Target, the ribosome silencing factor of Marasmitruncus massiliensis: MNALTAIEKVHAVASMLNNKKAKDITAIEIKDLTTLGDYFIIASGSSSTQVKALCDAVEDGMTSLGFEPLRVEGYQSGMWVVLDYTEIIVHLFYEQTREFYSLERLWADAPKVALKLED

Starting design, a 94-residue minibinder: SEAKEELEETKEEVKESKEEFEEEKEEFEEESVPFIRFAFRVILDAIDRYLEGAQDPKRVARLIELLLEKLEGYKVNLRPVRRALRLIRSQIPR

Folding the sequences together gives this model.
């Protein structure tokens, strides 16, 4: 039995990203809008190196919780990394790449998950 | 009844356009351009939800339209997607 629900995984990933100083951490619920997953988590890094470090942090943290991604895309460039955990999908962007693609606009009316992120 | 028949004909034409777009998807190298793979997945899913009656056609059209704006910067044959979009829009009350 998996001990974490999808929403609990969202909060866990958001915390891992916050601990590594990711910027603009946003989570949206997409389950009623597409079959791609239940939640998107979107965050930015200030460099491709930081984006890769954010990816590493999420993978390490999720492995510690017993979860492995179905796939990881875009790691080598560090401009847009996707970690697919099936029900949650993590998008890690270099800042300017996030602005260019404006991923949130695709589902602008999706409910946002309230994230309690401590400094 | 005539409106229902017109909708079903439109859905069949959208399905044909989807199949043409799926063929275009197979021609791209997945590892080198994450956005293109993402856009294909989102567009195909949106069309499927339209065909199943599972999603508001206005939302489907908006989603495809936004992705098309970004895809025009790539060498992707977008004619099938534009045809599908036109057909879906034909079913949206104004």
């Amino acid at each position: 039995m998996n001990a974490l629900t999808a929403i609990e995984k969202v909060h866990a990933v958001a915390s891992m990203l916050n601990n590594k100083k990711a910027k603009d951490i946003t989570a949206i619920e997409i389950k009623d809008l597409t079959t791609l997953g239940d939640y998107f988590i979107i965050a930015s890094g200030s460099s491709s190196t930081q984006v890769k470090a954010l990816c590493d942090a999420v993978e390490d943290g999720m492995t510690s919780l017993g979860f492995e991604p179905l796939r990881v895309e875009g790691y080598q460039s560090g401009m847009w990394v996707v970690l697919d955990y099936t029900e949650i999908i993590v998008h890690l962007f270099y800042e300017q790449t996030r602005e260019f693609y404006s991923l949130e606009r695709l589902w602008a009316d999706a409910p946002k998950v309230a994230l309690k992120l401590e400094d | 009844s005539e409106a229902k028949e017109e909708l079903e004909e439109t859905k069949e034409e959208v399905k044909e356009s989807k199949e043409e777009f799926e063929e275009e998807k197979e021609e791209f190298e997945e590892e080198s351009v994450p956005f293109i793979r993402f856009a294909f997945r989102v567009i195909l899913d949106a069309i499927d939800r339209y065909l199943e009656g599972a999603q508001d056609p206005k939302r489907v059209a908006r989603l495809i339209e936004l992705l098309l704006e970004k895809l025009e910067g790539y060498k992707v044959n977008l004619r099938p997607v534009r045809r599908a979009l036109r057909l879906i829009r034909s079913q949206i009350p104004r």

The site on the target included a largely hydrophobic surface formed by strand residues Phe40, Trp80, Val82 and His91 and helical residues Tyr101, Leu103, Leu106 and Trp107. It was bordered by the Asp32 to Leu36 loop and by charged Arg71, Glu73 and Arg105. The binder faced it with helices 2 and 3.

All structures and outcomes here were predicted by computation, and none was measured. Each mutant was built on and compared with the reference, the best design up to that point. Substitutions always refer to the binder.

## Mutant 1

Phe38Met + Arg49Tyr + Lys70Leu was predicted to be deleterious, and gave no reliable binding pose. In helix 2, Phe38 had sat among target Phe40, Trp80, His91, Leu103, Leu106 and Trp107. Arg49 and Lys70 had hydrogen-bonded to the target backbone at Asp32 and Phe100. Losing the central ring, the flanking bonds or both could have been responsible.

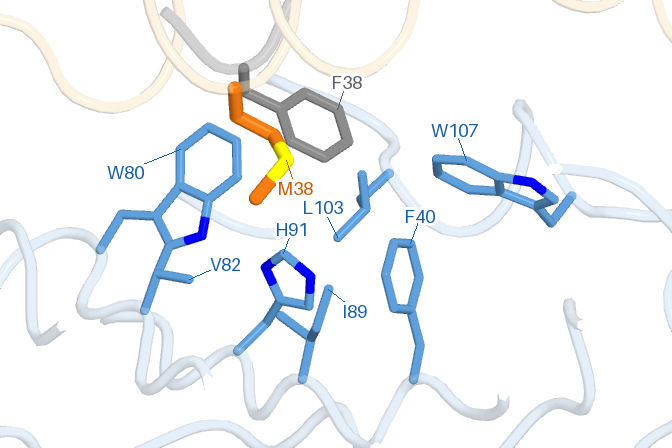
Phe38Met near target Phe40, Trp80, His91 and Trp107, with the old side chain gray, the new one orange and target residues blue. Here and below, any dashes link polar atoms that lie close in one sampled model; the text follows the consensus of the predictions, so the two can differ.

## Mutant 2

Phe35Tyr + Asp45Gly was a poorer predicted binder, with no dependable pose. Phe35 had rested against target Trp80 and Tyr101, while Asp45 had hydrogen-bonded to target Thr34 and Thr35. Glycine cannot make those side-chain bonds and tends to destabilize helices, although the added hydroxyl at position 35 may also have mattered.

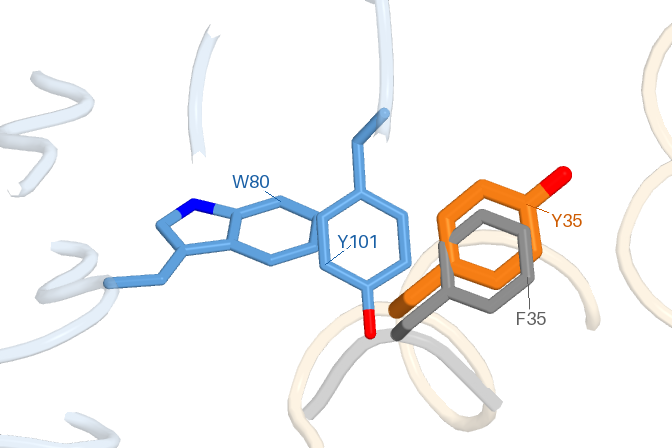
Phe35Tyr beside target Trp80 and Tyr101.

## Mutant 3

Gln55Ser + Leu67Glu was expected to reduce affinity, and the complex could not be modelled with confidence. Gln55, in a binder loop, had only grazed target Asp32 and Leu33, whereas Leu67 in helix 3 had lain against target Leu106. A carboxylate on that hydrophobic surface was a plausible cause.

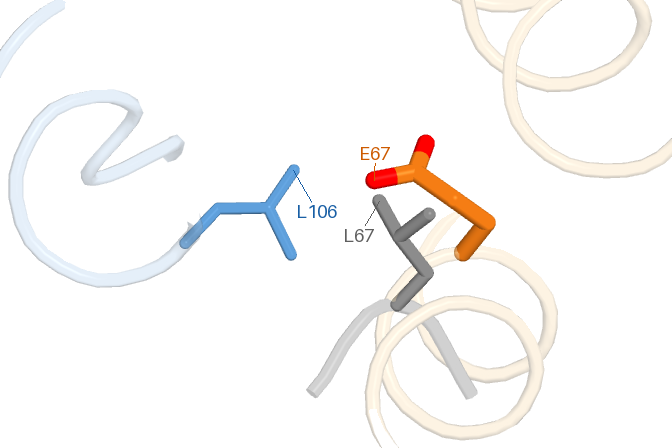
Leu67Glu next to target Leu106.

## Mutant 4

Arg49Asn + Leu63Phe made a poorer predicted binder. The shorter Asn49 lost the backbone bond to target Asp32 and scarcely reached Leu33 and Thr34. Phe63 added target Trp107 to its contact with Leu106, but binder Phe38 lost touch with Leu106, perhaps through crowding.

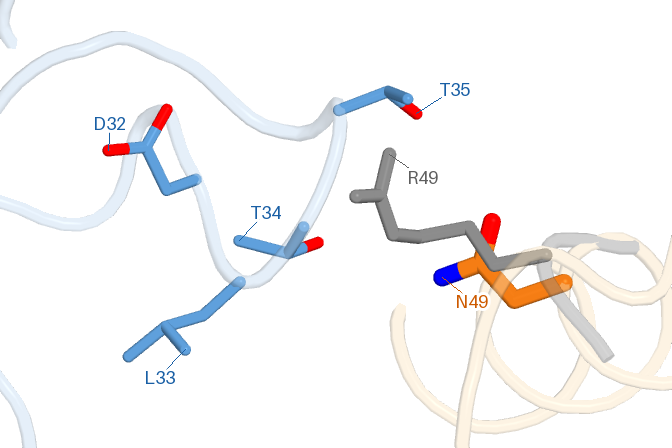
Arg49Asn by the target loop from Asp32 to Thr35.

## Mutant 5

Arg41Leu + Arg62Trp was predicted to be neutral. Leu41 gave up a salt bridge to target Glu73, but also escaped the like charge of target Arg71. Trp62 exchanged a position near target Arg105, another like charge, for packing against Leu106. These gains and losses may have cancelled.

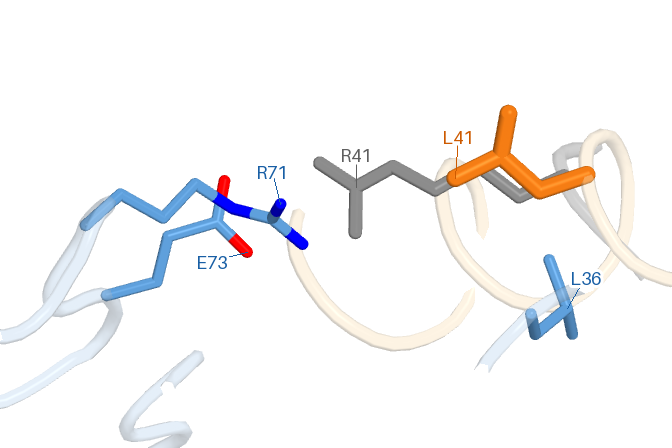
Arg41Leu with target Leu36, Arg71 and Glu73.

## Mutant 6

Phe35Ile + Asp45Glu + Arg59Thr was expected to leave affinity about the same. The binder adopted a different pose, with Ile35 against target Glu73, Trp80 and Val82. The longer Glu45 kept a hydrogen bond to target Thr34 but lost those to Thr35. Thr59 replaced a salt bridge to target Asp109 with a hydrogen bond to Arg105. The shift made individual effects hard to judge.

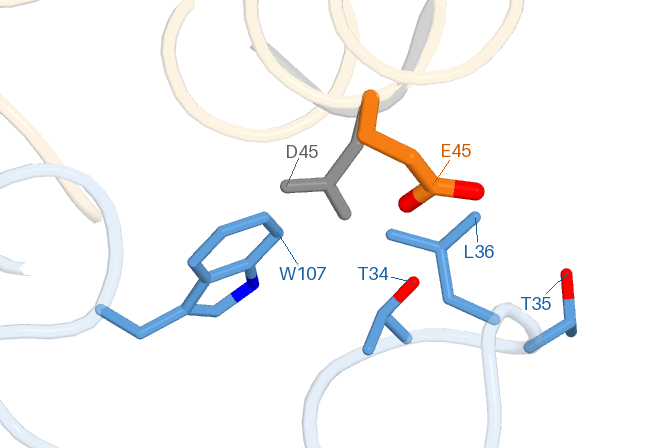
Asp45Glu near target Thr34, Thr35 and Leu36, with the old binder superimposed on the new pose.

## Mutant 7

Arg59Met + Leu66Asn was also neutral in the prediction. Met59 traded the salt bridge for packing against target Leu33 and Asp109, while polar Asn66 largely withdrew from target Leu106. Neither original contact appeared essential, though the new packing may have compensated.

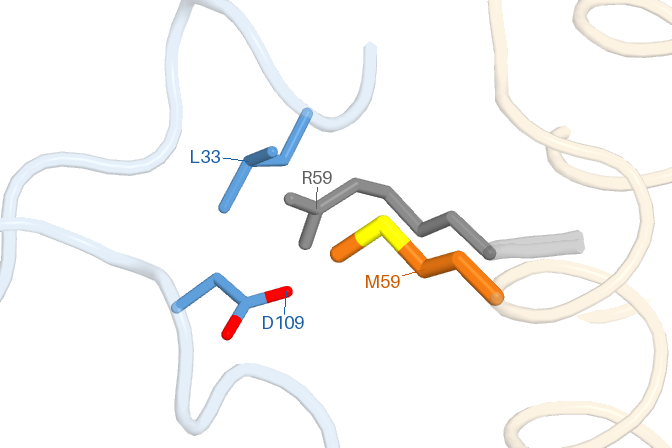
Arg59Met with target Leu33 and Asp109.

## Mutant 8

Lys18Arg + Phe38Leu + Val42Trp was expected to enhance affinity, and became the reference. Leu38 retained only target Trp80. However, where Val42 had touched target Leu36 and Trp107, the much larger Trp42 reached Phe40, Leu103 and Trp107, apparently taking over surface vacated by the phenylalanine. Binder Gln55 also gained a backbone hydrogen bond to target Asp32. Position 18, in helix 1, made no lasting contact.

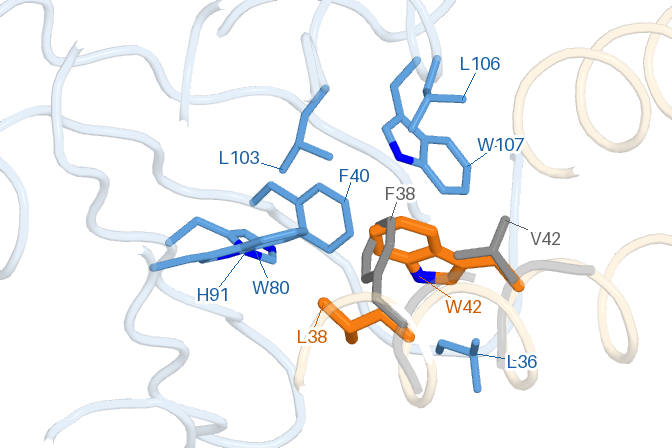
Phe38Leu and Val42Trp among target Phe40, Trp80, Leu103 and Trp107.

## Mutant 9

Arg41Gln + Arg59Tyr + Leu63Ile was predicted to be deleterious. The pose changed, and the salt bridges to target Glu73 and Asp109 were gone. Tyr59 hydrogen-bonded to the target backbone at Ser102 and Leu106, and Ile63 moved from target Leu106 and Trp107 to Leu103. Each bridge had been given up in an earlier neutral mutant, so their combined loss or the new pose may have been the cost.

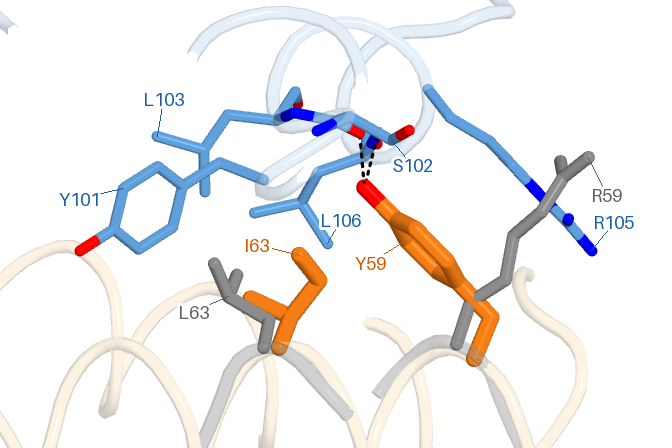
Arg59Tyr and Leu63Ile near target Ser102, Leu103, Arg105 and Leu106, with the old binder overlaid on the new pose.

## Mutant 10

Pro34Ala + Gln55Lys was a much poorer predicted binder, lacking any convincing pose. Pro34 in helix 2 had only brushed target Glu73 and Trp80, and Gln55 had bonded to the backbone of target Asp32. Such modest contacts did not explain so large a drop.

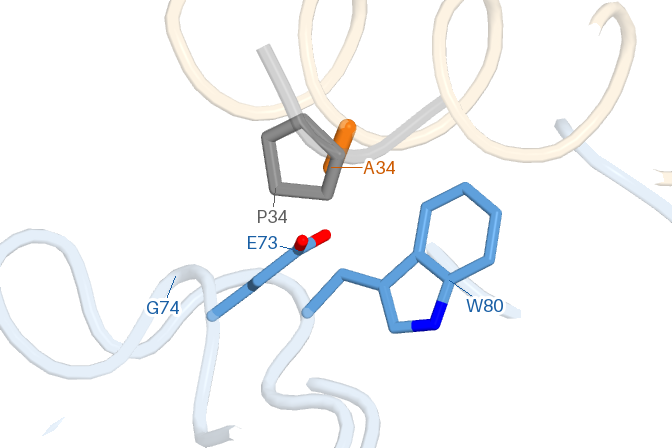
Pro34Ala near target Glu73, Gly74 and Trp80.

## Mutant 11

Pro34Trp + Leu63Tyr was expected to reduce affinity sharply, and no trustworthy pose emerged. Both substitutions added large rings, one beside target Glu73 and Trp80 and the other where Leu63 had met target Leu106 and Trp107. Either may have been too bulky.

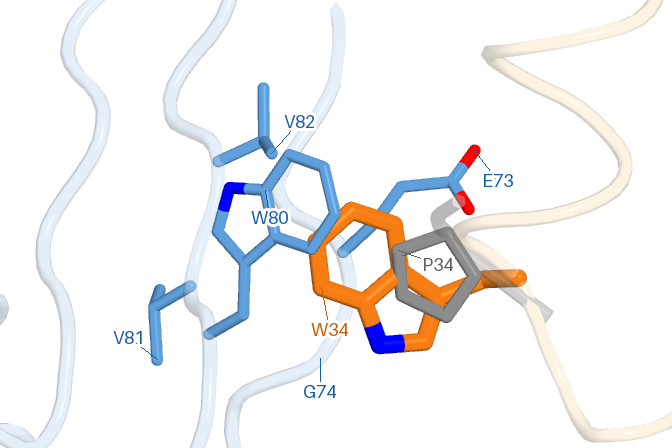
Pro34Trp by target Glu73, Trp80 and Val82.

## Mutant 12

Phe35Ile + Trp42Glu + Arg59Lys was predicted to be strongly deleterious, again without a reliable pose. Ile35 had been tolerated in mutant 6, and Lys59 preserved a positive charge. Suspicion therefore fell on Glu42, which put a negative charge where tryptophan had covered target Phe40, Leu103 and Trp107.

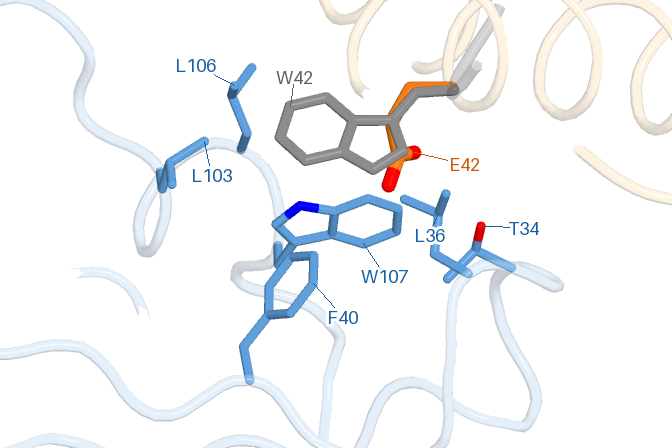
Trp42Glu facing target Phe40, Leu103 and Trp107.

## Mutant 13

Trp42Val + Gln55Lys gave a far poorer predicted binder whose placement was uncertain. Valine had served at position 42 alongside Phe38, but with Leu38 it probably left the hydrophobic surface underfilled. Lys55 was shared with mutant 10, however, and could have contributed to both results.

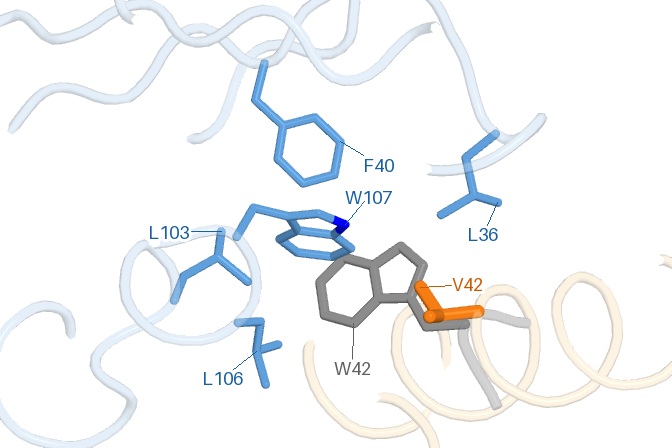
Trp42Val with target Leu36, Phe40, Leu103 and Trp107.

## Mutant 14

Leu38Tyr + Leu66Met was expected to reduce affinity. Tyr38 contacted target Val82 in place of Trp80, and Met66 added target Arg105 to its contact with Leu106. The tyrosine hydroxyl may have suited this largely nonpolar spot poorly, but its effect was not isolated.

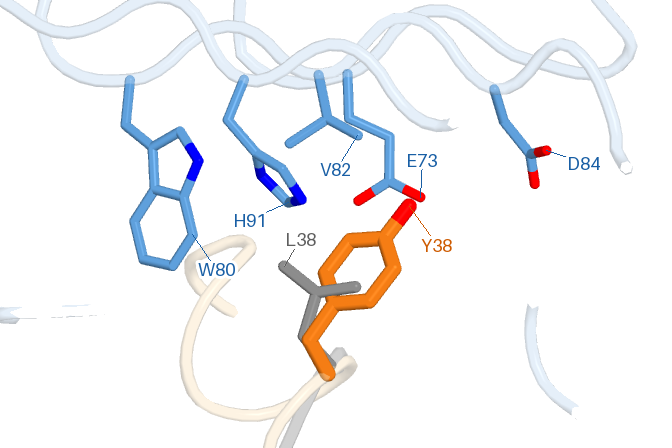
Leu38Tyr near target Trp80, Val82 and His91.

## Mutant 15

Pro34Val + Leu38Phe was predicted to be strongly beneficial, and was carried forward as the reference. Val34 settled against target Trp80, which proline had hardly reached. The restored Phe38 met target Val82 and His91, now with Trp42 alongside. Binder Glu30 gained hydrogen bonds to target Ser77, while Gln55 lost its bond to target Asp32. Fuller hydrophobic packing and the new polar anchor probably both helped.

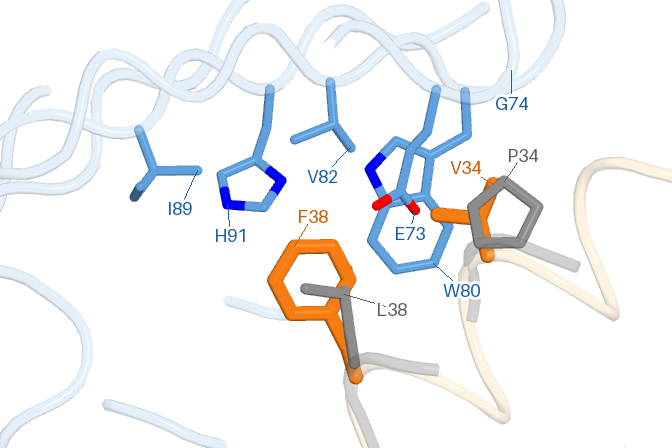
Pro34Val and Leu38Phe with target Glu73, Trp80, Val82 and His91.

## Mutant 16

Ser32Ala + Leu66Phe + Lys70Arg was a poorer predicted binder. Position 32 remained marginal to target Tyr101, and Phe66 touched target Arg105 as well as Leu106. Arg70 lost the lysine's hydrogen bond to the backbone of target Phe100 and lay near positively charged Arg105, a likely penalty.

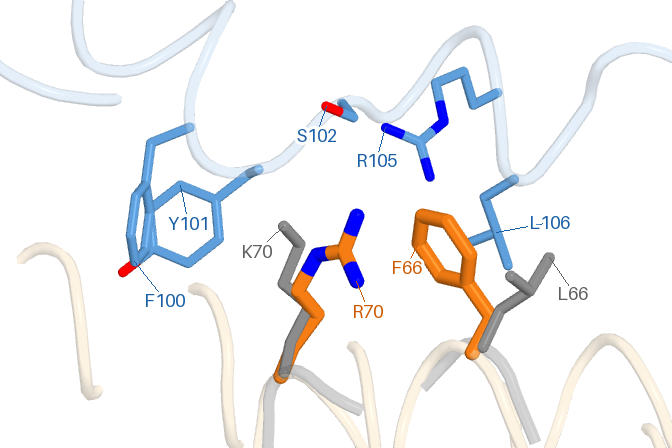
Leu66Phe and Lys70Arg near target Phe100, Arg105 and Leu106.

## Mutant 17

Leu63Gln + Leu87Val was expected to enhance affinity, and became the reference. Gln63 stayed against target Leu106, and position 87 in helix 4 had no persistent target contact. Binder Phe38 left target Val82 and regained Phe40, Leu103 and Leu106, while Trp42 lost target Leu103. The core may have seated better, but the contacts did not show which substitution was responsible.

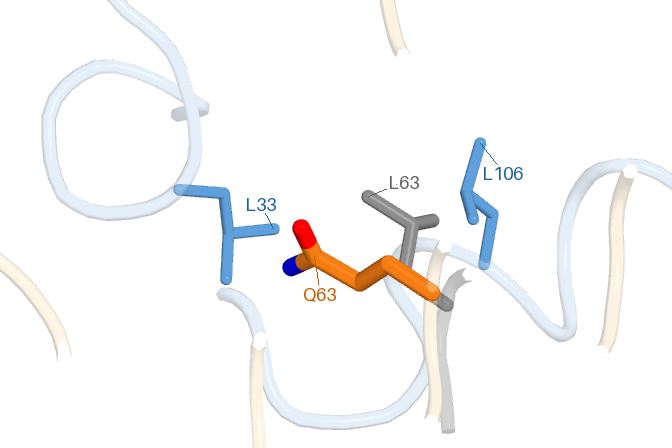
Leu63Gln beside target Leu33 and Leu106.

## What the predictions favor

Mutant 17 was the best design overall, a far better predicted binder than the start, with a confidently modelled interface. It carried Lys18Arg + Pro34Val + Val42Trp + Leu63Gln + Leu87Val.

Final sequence: SEAKEELEETKEEVKESREEFEEEKEEFEEESVVFIRFAFRWILDAIDRYLEGAQDPKRVARQIELLLEKLEGYKVNLRPVRRALRVIRSQIPR

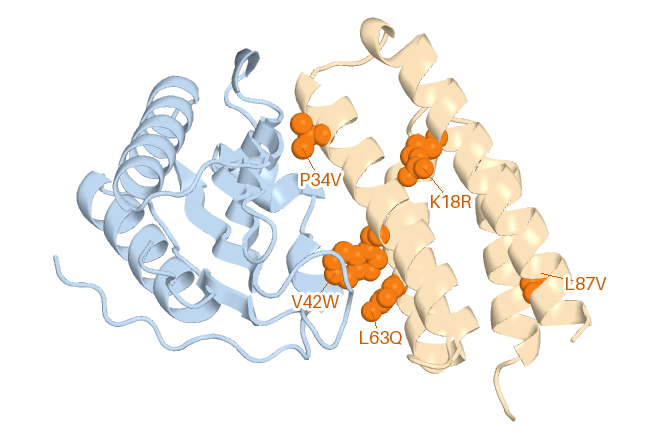
The final complex, with the target pale blue, the binder pale orange and side chains that differ from the start as orange spheres.

The predictions favored a hydrophobic face on helix 2, with aromatic Phe38 and Trp42 together covering the surface around target Phe40 and Leu106, and compact Val34 and aromatic Phe35 against target Trp80. On helix 3, medium-sized, uncharged Gln63, Leu66 and Leu67 surrounded target Leu106.

At the rim, the favored design used hydrogen bonds: Glu30 to target Ser77, Asp45 to target Thr34 and Thr35, Arg49 to the backbone of the same loop, and Lys70 to the backbone of target Phe100. The salt bridges from positions 41 and 59 appeared individually replaceable.

Features to avoid, all inferred from mutants with several substitutions, were acidic residues at 42 or 67, small side chains at both 38 and 42, large rings at 34, 63 or 66, lysine at 55, and replacements that removed the hydrogen bonds of Asp45, Arg49 or Lys70.